The target is a MarR family DNA-binding transcriptional regulator from Pseudomonas borbori.

Target sequence: MEAFFFGYQAFTAKADEMLARRGLSRVHHRILFFIGKYPGLSMKQLLGYLGVSKQALNTPLRQLLEMHLVQSLTAEDDKRKRLLGFTAEGAKLELALRREQAKLLQRAFTEAGETAVDGWLQVNLALGHSLPGTLSSEQD

Starting nanobody, numbered sequentially rather than by an antibody scheme: QVQLVETGGGLVQPGGSLRLSCTASGFDISDLSMTWYRQAPGKQRELVAVINGPGDGTNYTDSVRGRFTISRDNTKNMVYLQMNSLKPEDTAVYYCNVWGSGSWGQGTQVTVSS

Backbone model:
Amino acid sequence: MEAFFFGYQAFTAKADEMLARRGLSRVHHRILFFIGKYPGLSMKQLLGYLGVSKQALNTPLRQLLEMHLVQSLTAEDDKRKRLLGFTAEGAKLELALRREQAKLLQRAFTEAGETAVDGWLQVNLALGHSLPGTLSSEQD
Amino acid sequence: QVQLVETGGGLVQPGGSLRLSCTASGFDISDLSMTWYRQAPGKQRELVAVINGPGDGTNYTDSVRGRFTISRDNTKNMVYLQMNSLKPEDTAVYYCNVWGSGSWGQGTQVTVSS
């Protein structure tokens, strides 16, 4: 339990700092992550991946739209459907966040060794199977 | 002379494959999310696939998921759509575009005869 908690704090520390400079938080980071992974995803898909209510999403998403980090398009074949993607600036921010987290992970992977990394991946995949959003990804 | 040019369309039998190419000239697409749309006769243009700037995030409309693959080569300023297991309902003009752009090229015709 303790190692998982401090590992998570270390993993998010630099990204949290970068986000905080823009008045953004971890909820914004999660939104940016899924838009990067699934560009053009619908609002319904985003809610499913985040596992939150529409009310919980509305304010942080509006902030990203107003800051011109994300843009919303109406689907031409269904005007009631909103699709979400990055602006150029949002794409740059999300990539910068991923780059910092990758630096930390690469250092930890090198220190721990290949067998430990495989075990870590298997444990995390097992944990993730209970979450609705992760069952729709590459797993199956 | 900012331009996106689609190529690679043609006539194929059901079950066949085609690879569409999109060449960007006059601007760099490396940081931009890129799209493929299609428009069948008498229908509204619909989004088919999207790819993020790095090329490691993609999404598809449900009717093509598992059959079509969007990809990009940022060193060549190009985007691709690999279309496998083609069906008559895939018959359309296919367009490449930047995410959010309202400007369209001529597209490339894909015809799947039954």

All structures and binding effects here are computed predictions, not measurements.

## Variant 1: G57S

Q: The binder's G57, in CDR2, grazes target G36, K37 and P39. True or false: G57S would outperform the starting design in predicted binding.

A: False, it would badly underperform. No reliable complex emerges. Glycine may be needed because space is tight, or because the loop adopts a bend other residues resist.

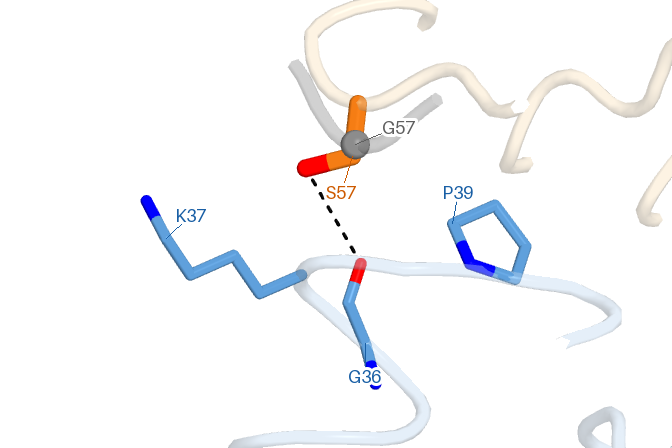
G57S near target G36, K37 and P39, with the old side chain gray, the new one orange and target residues blue. Throughout, dashed lines are the polar contacts of just the one model drawn; the discussion ignores those that don't recur across predictions.

## Variant 2: G57K/T58R/G100S

Q: Besides G57, this changes T58, backbone-bonded to target K37, and CDR3's G100, which skims target Q71 and L73. Is predicted binding tightened or loosened?

A: Greatly loosened, by the look of it, with no dependable placement. Losing G57 could suffice, so the other mutations cannot be judged.

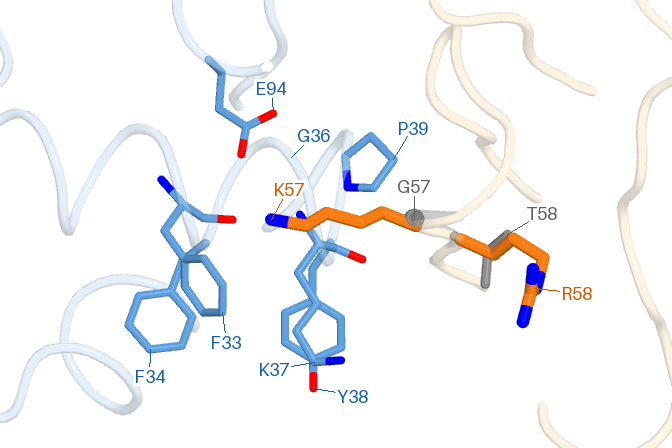
G57K/T58R laid onto the earlier pose, near target K37, Y38 and P39.

## Variant 3: W99Q

Q: CDR3's W99 lies against target G40, Q71, L73, L83, L84 and G85. In what direction, if any, would W99Q move predicted binding?

A: Steeply downward. The binder finds no convincing position. Polar glutamine probably cannot replace a broad ring on this largely nonpolar patch.

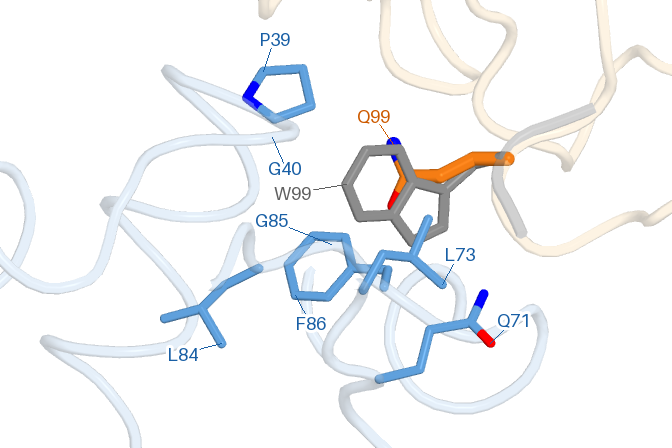
W99Q laid onto the earlier pose, near target G40, L73 and L84.

## Variant 4: G57V/N59Y

Q: G57 changes along with CDR2's N59, which brushes target Y38 through L41 and Q45. True or false: G57V/N59Y would outperform the running best in modelled binding.

A: False, it would fall far short. The docking is uncertain. Replacing glycine is again the suspect, leaving tyrosine's effect unknown.

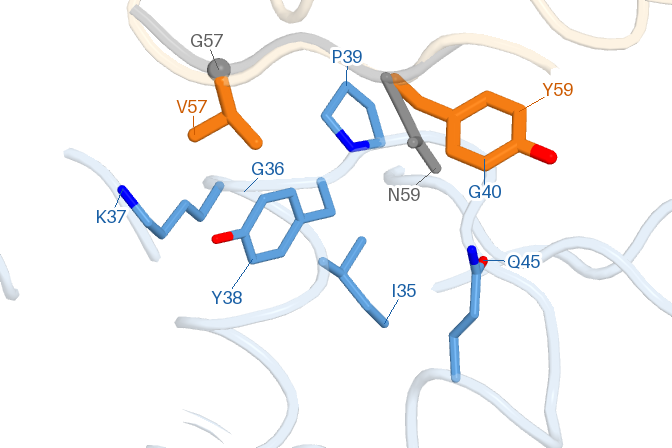
G57V/N59Y laid onto the earlier pose, near target K37, Y38 and P39.

## Variant 5: S33Q

Q: CDR1's S33 just reaches target P39. With S33Q, is predicted binding tightened or loosened?

A: Tightened, it appears, and this becomes the running best. Q33 hydrogen-bonds to the backbone of target I35 and F86 and rests against P39, G85 and F86. Its longer side chain likely bridges a gap serine cannot. The binder's W99 also trades packing on target Q71 for a hydrogen bond to its backbone.

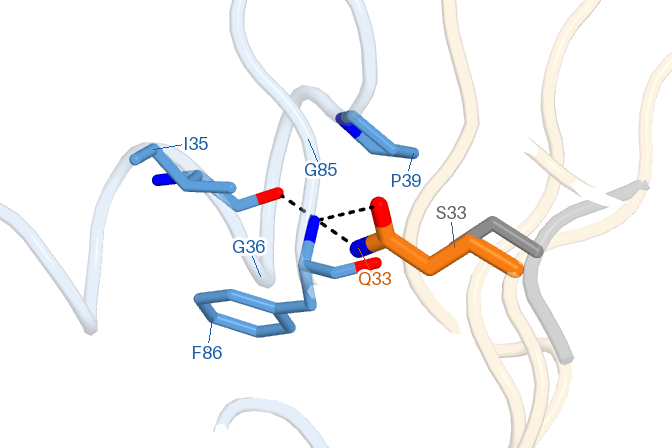
S33Q beside target I35, P39, G85 and F86.

## Variant 6: D31N/I51F/T58S

Q: All three contacts are light here: CDR1's D31 with target A91, K92 and L95, CDR2's I51 with P39, and T58 with K37 through P39. Which way, if any, would these mutations move predicted binding?

A: Sharply downward, leaving no trustworthy complex. Bulky phenylalanine might distort CDR2, but the contacts identify no culprit.

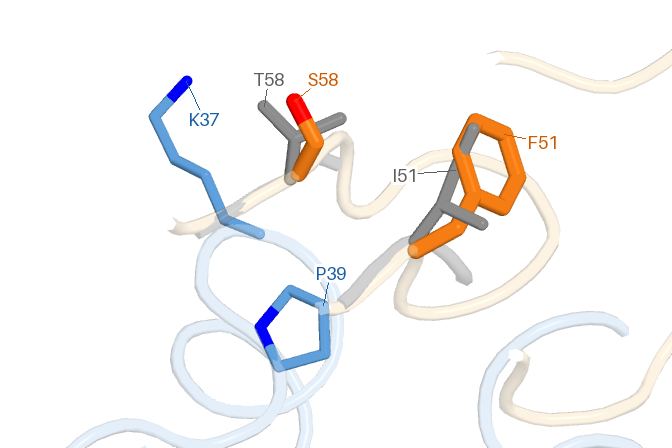
I51F/T58S laid onto the earlier pose, near target K37 and P39.

## Variant 7: N52S/D56N/G100S

Q: In CDR2, N52 hydrogen-bonds to the backbone of target G36, and D56 forms a salt bridge with target R98. G100 skims target Q71 and L73. True or false: this variant would outperform the running best in predicted binding.

A: False, it would underperform. S52 sits against target P39, N56 holds no lasting contact, and S100 grazes target Q71 and F86 through A88. Losing two polar links plausibly explains the decline.

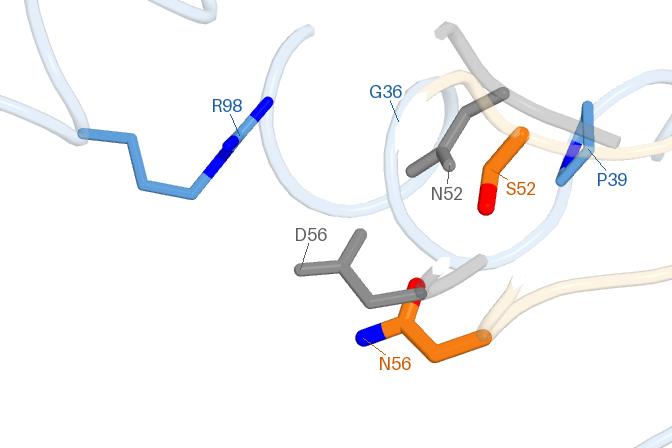
N52S/D56N with target G36, P39 and R98.

## Variant 8: L32K

Q: CDR1's L32 leans on target A88. With L32K, is modelled binding tightened or loosened?

A: Seemingly neither, so L32 stays for now. K32 has no stable partner. Q33 loses its bond to target I35 and its packing on P39, while W99 reverts from bonding to packing on target Q71. Leucine's contact seems dispensable.

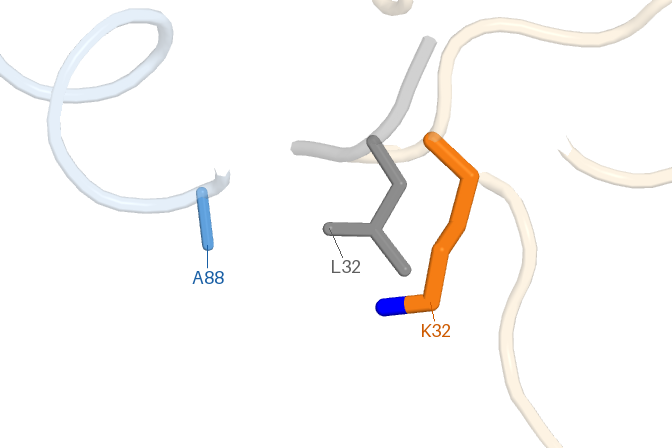
L32K near target A88.

## Variant 9: T58D

Q: T58 lightly meets target K37, Y38 and P39. In what direction, if any, would T58D move predicted binding?

A: No direction; it stays about level, and T58 is kept. D58 grazes target K37 and P39 but forms no salt bridge with the lysine. Nearby opposite charges do not necessarily pair.

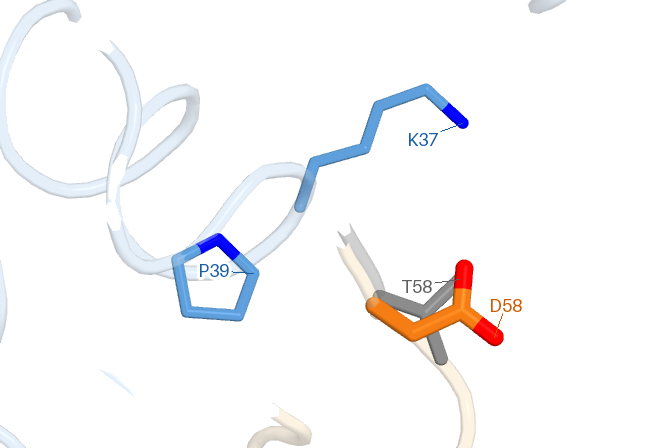
T58D near target K37 and P39.

## Variant 10: D31N/Q33W/W99F

Q: D31 skims the target's A91 helix, Q33 bonds to target I35 and F86, and W99 covers the patch around target L73. True or false: this variant would beat the running best in predicted binding.

A: False, it would do far worse, with no credible docking. Tryptophan at 33 may be too large and cannot reproduce glutamine's paired bonds, though no mutation is isolated.

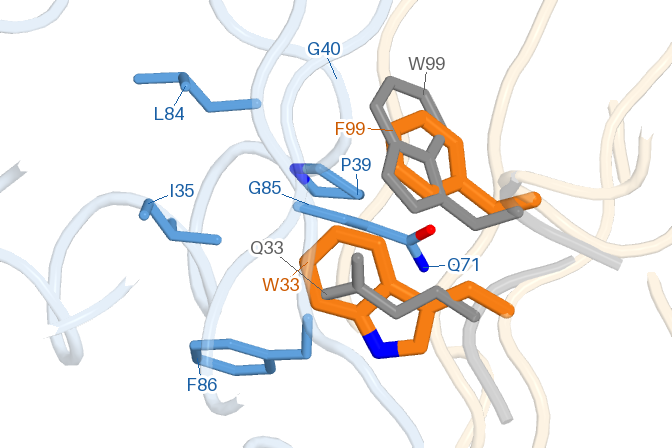
Q33W/W99F near target I35, P39, L84 and F86.

## Variant 11: D56T

Q: D56 pairs with target R98. With D56T, is predicted binding tightened or loosened?

A: Loosened, by the look of it. T56 makes no persistent contact. Neutral threonine cannot form the salt bridge, which suggests the charge matters, as variant 7 hinted.

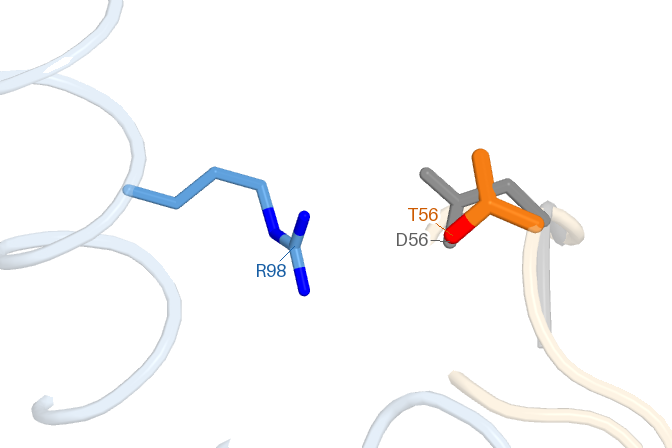
D56T near target R98.

## Variant 12: V50L

Q: CDR2's V50 nestles against target P39. In what direction, if any, would V50L move computed binding?

A: Downward. L50 reaches both P39 and G40 of the target, but W99 loses its bond to target Q71. The larger side chain may nudge the interface out of position despite touching more.

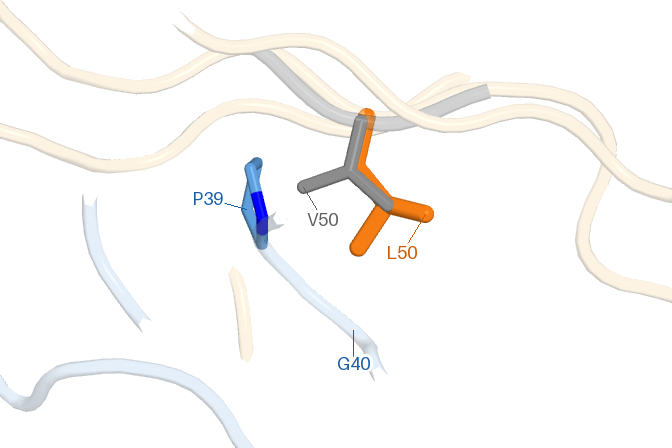
V50L beside target P39 and G40.

## Variant 13: V50K/G100L

Q: V50 contacts target P39, while G100 only brushes target Q71 and L73. True or false: V50K/G100L would outperform the running best in predicted binding.

A: False, it would trail by a wide margin. No settled complex appears. Burying lysine's charge against proline is probably costly, and leucine may add crowding.

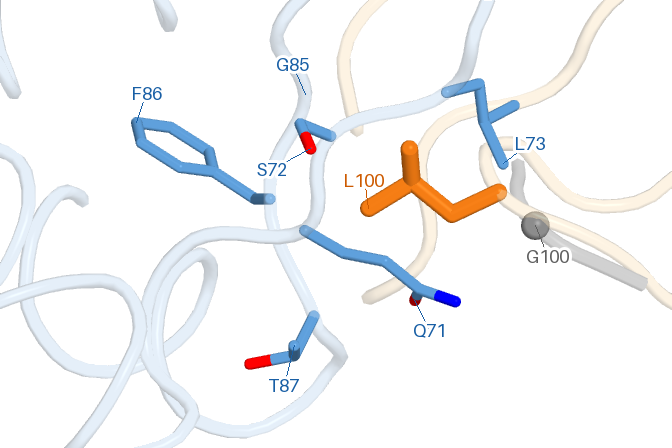
G100L laid onto the earlier pose, near target Q71, S72 and L73.

## Variant 14: G57L

Q: G57 lies close to target G36, K37 and P39. With G57L, is predicted binding tightened or loosened?

A: Much loosened, it seems, again without a reliable arrangement. Small polar serine and larger nonpolar leucine each fail alone, pointing to a need for glycine itself.

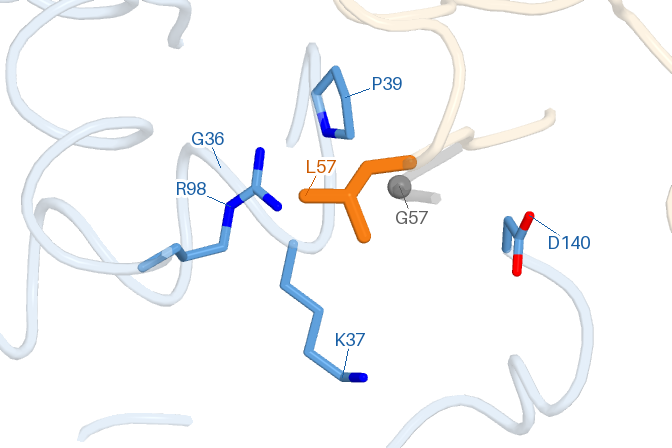
G57L near target G36, K37 and P39.

## Variant 15: D31W/G53T/W99F

Q: D31 grazes target A91, K92 and L95, CDR2's G53 has no regular partner, and W99 covers the patch around target L73. Which way, if any, would these mutations move predicted binding?

A: Upward, and all three are carried forward. W31 lies along target A88, A91, K92 and L95, T53 brushes A91, and F99 still covers the patch, with a backbone bond to Q71. The binder's R45 gains a salt bridge to target E76 and N52 packs against target G36, while L32 eases off A88. Tryptophan's broad cover of the helix is a plausible cause, but the credit cannot be divided.

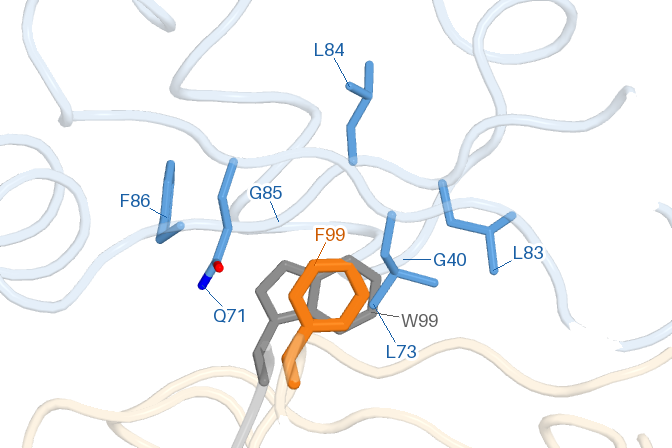
W99F against target G40, Q71, L73, L83 and L84.

## Variant 16: G100A

Q: G100 still skims target Q71 and L73. True or false: G100A would outperform the running best in modelled binding.

A: False, the two would roughly tie, so it is not adopted here. A100 packs against target Q71, but the salt bridge from binder R45 to target E76 disappears. The gain and loss may cancel.

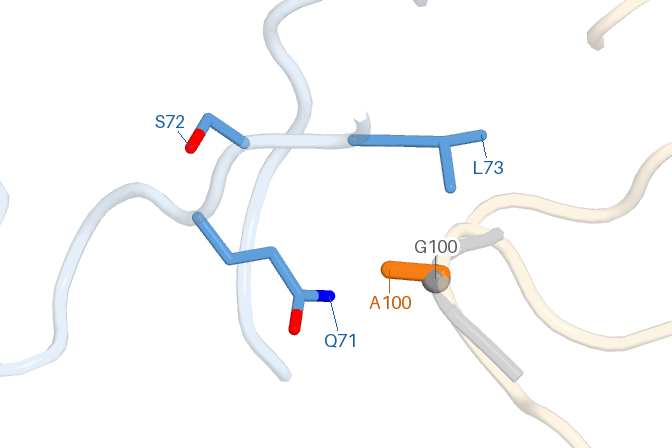
G100A beside target Q71, S72 and L73.

## Variant 17: L32K/G100A

Q: L32 now only grazes target A88, and G100 skims target Q71 and L73. With L32K/G100A, is predicted binding tightened or loosened?

A: Tightened, by the look of it, making this the running best. K32 has no steady partner, A100 touches the same pair lightly, and F99 loses its backbone bond to target Q71. Each mutation tied alone, L32K in an earlier background, and the contacts do not explain their joint gain.

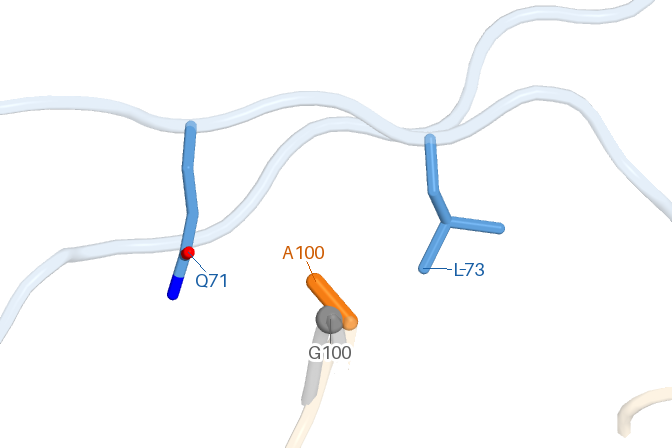
G100A near target Q71 and L73.

## Variant 18: V50L/P54D/A100I

Q: V50 rests on target P39, CDR2's P54 brushes target R98, and A100 grazes target Q71 and L73. In what direction, if any, would these mutations move predicted binding?

A: Downward, so none is kept. L50 stays on target P39, D54 forms a salt bridge with R98, and I100 presses on Q71, S72 and L73, while F99 loses its packing on Q71. V50L already hurts alone and may outweigh the new contacts; losing proline's rigidity could also contribute.

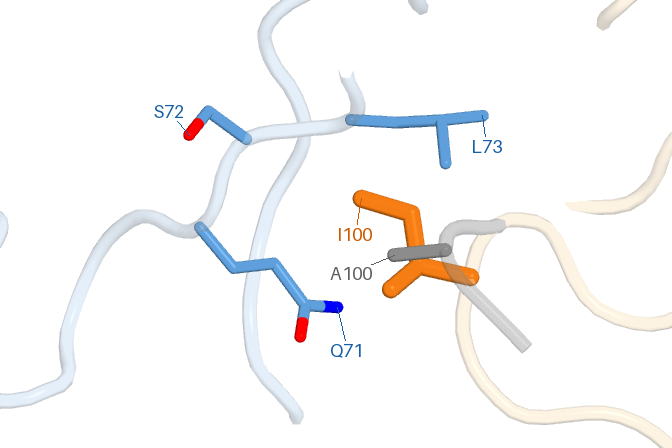
A100I beside target Q71, S72 and L73.

## What this target wants

The overall best is variant 17, carrying D31W/L32K/S33Q/G53T/W99F/G100A. Its interface is confidently modelled, and its predicted binding is far better than the start's.

Final sequence: QVQLVETGGGLVQPGGSLRLSCTASGFDISWKQMTWYRQAPGKQRELVAVINTPGDGTNYTDSVRGRFTISRDNTKNMVYLQMNSLKPEDTAVYYCNVFASGSWGQGTQVTVSS

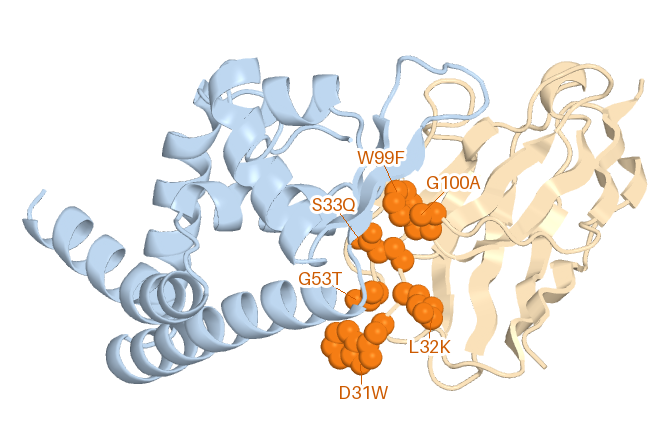
The final complex, with the target pale blue, the binder pale orange and side chains that differ from the start as orange spheres.

The predictions favor an aromatic ring at binder position 99, over the patch around target L73 and L84, and glutamine at 33, bonding to the backbone of target I35 and F86. They also favor W31 and T53 against the target's A91 helix, though these arrive together with F99.

In CDR2, they favor glycine at 57, compact valine at 50 against target P39, and aspartate at 56 facing target R98. In the final model, binder N52, T58 and N59 hydrogen-bond to the backbone of target G36, K37 and P39 respectively, and framework R45 pairs with target E76. Binder E46 sits near the like-charged target D77, a possible repulsion left untested.

The predictions argue against replacing G57, neutralizing D56, enlarging V50 or trading the ring at 99 for glutamine. Alanine suits position 100 alongside K32, whereas larger residues there appear only in losing combinations.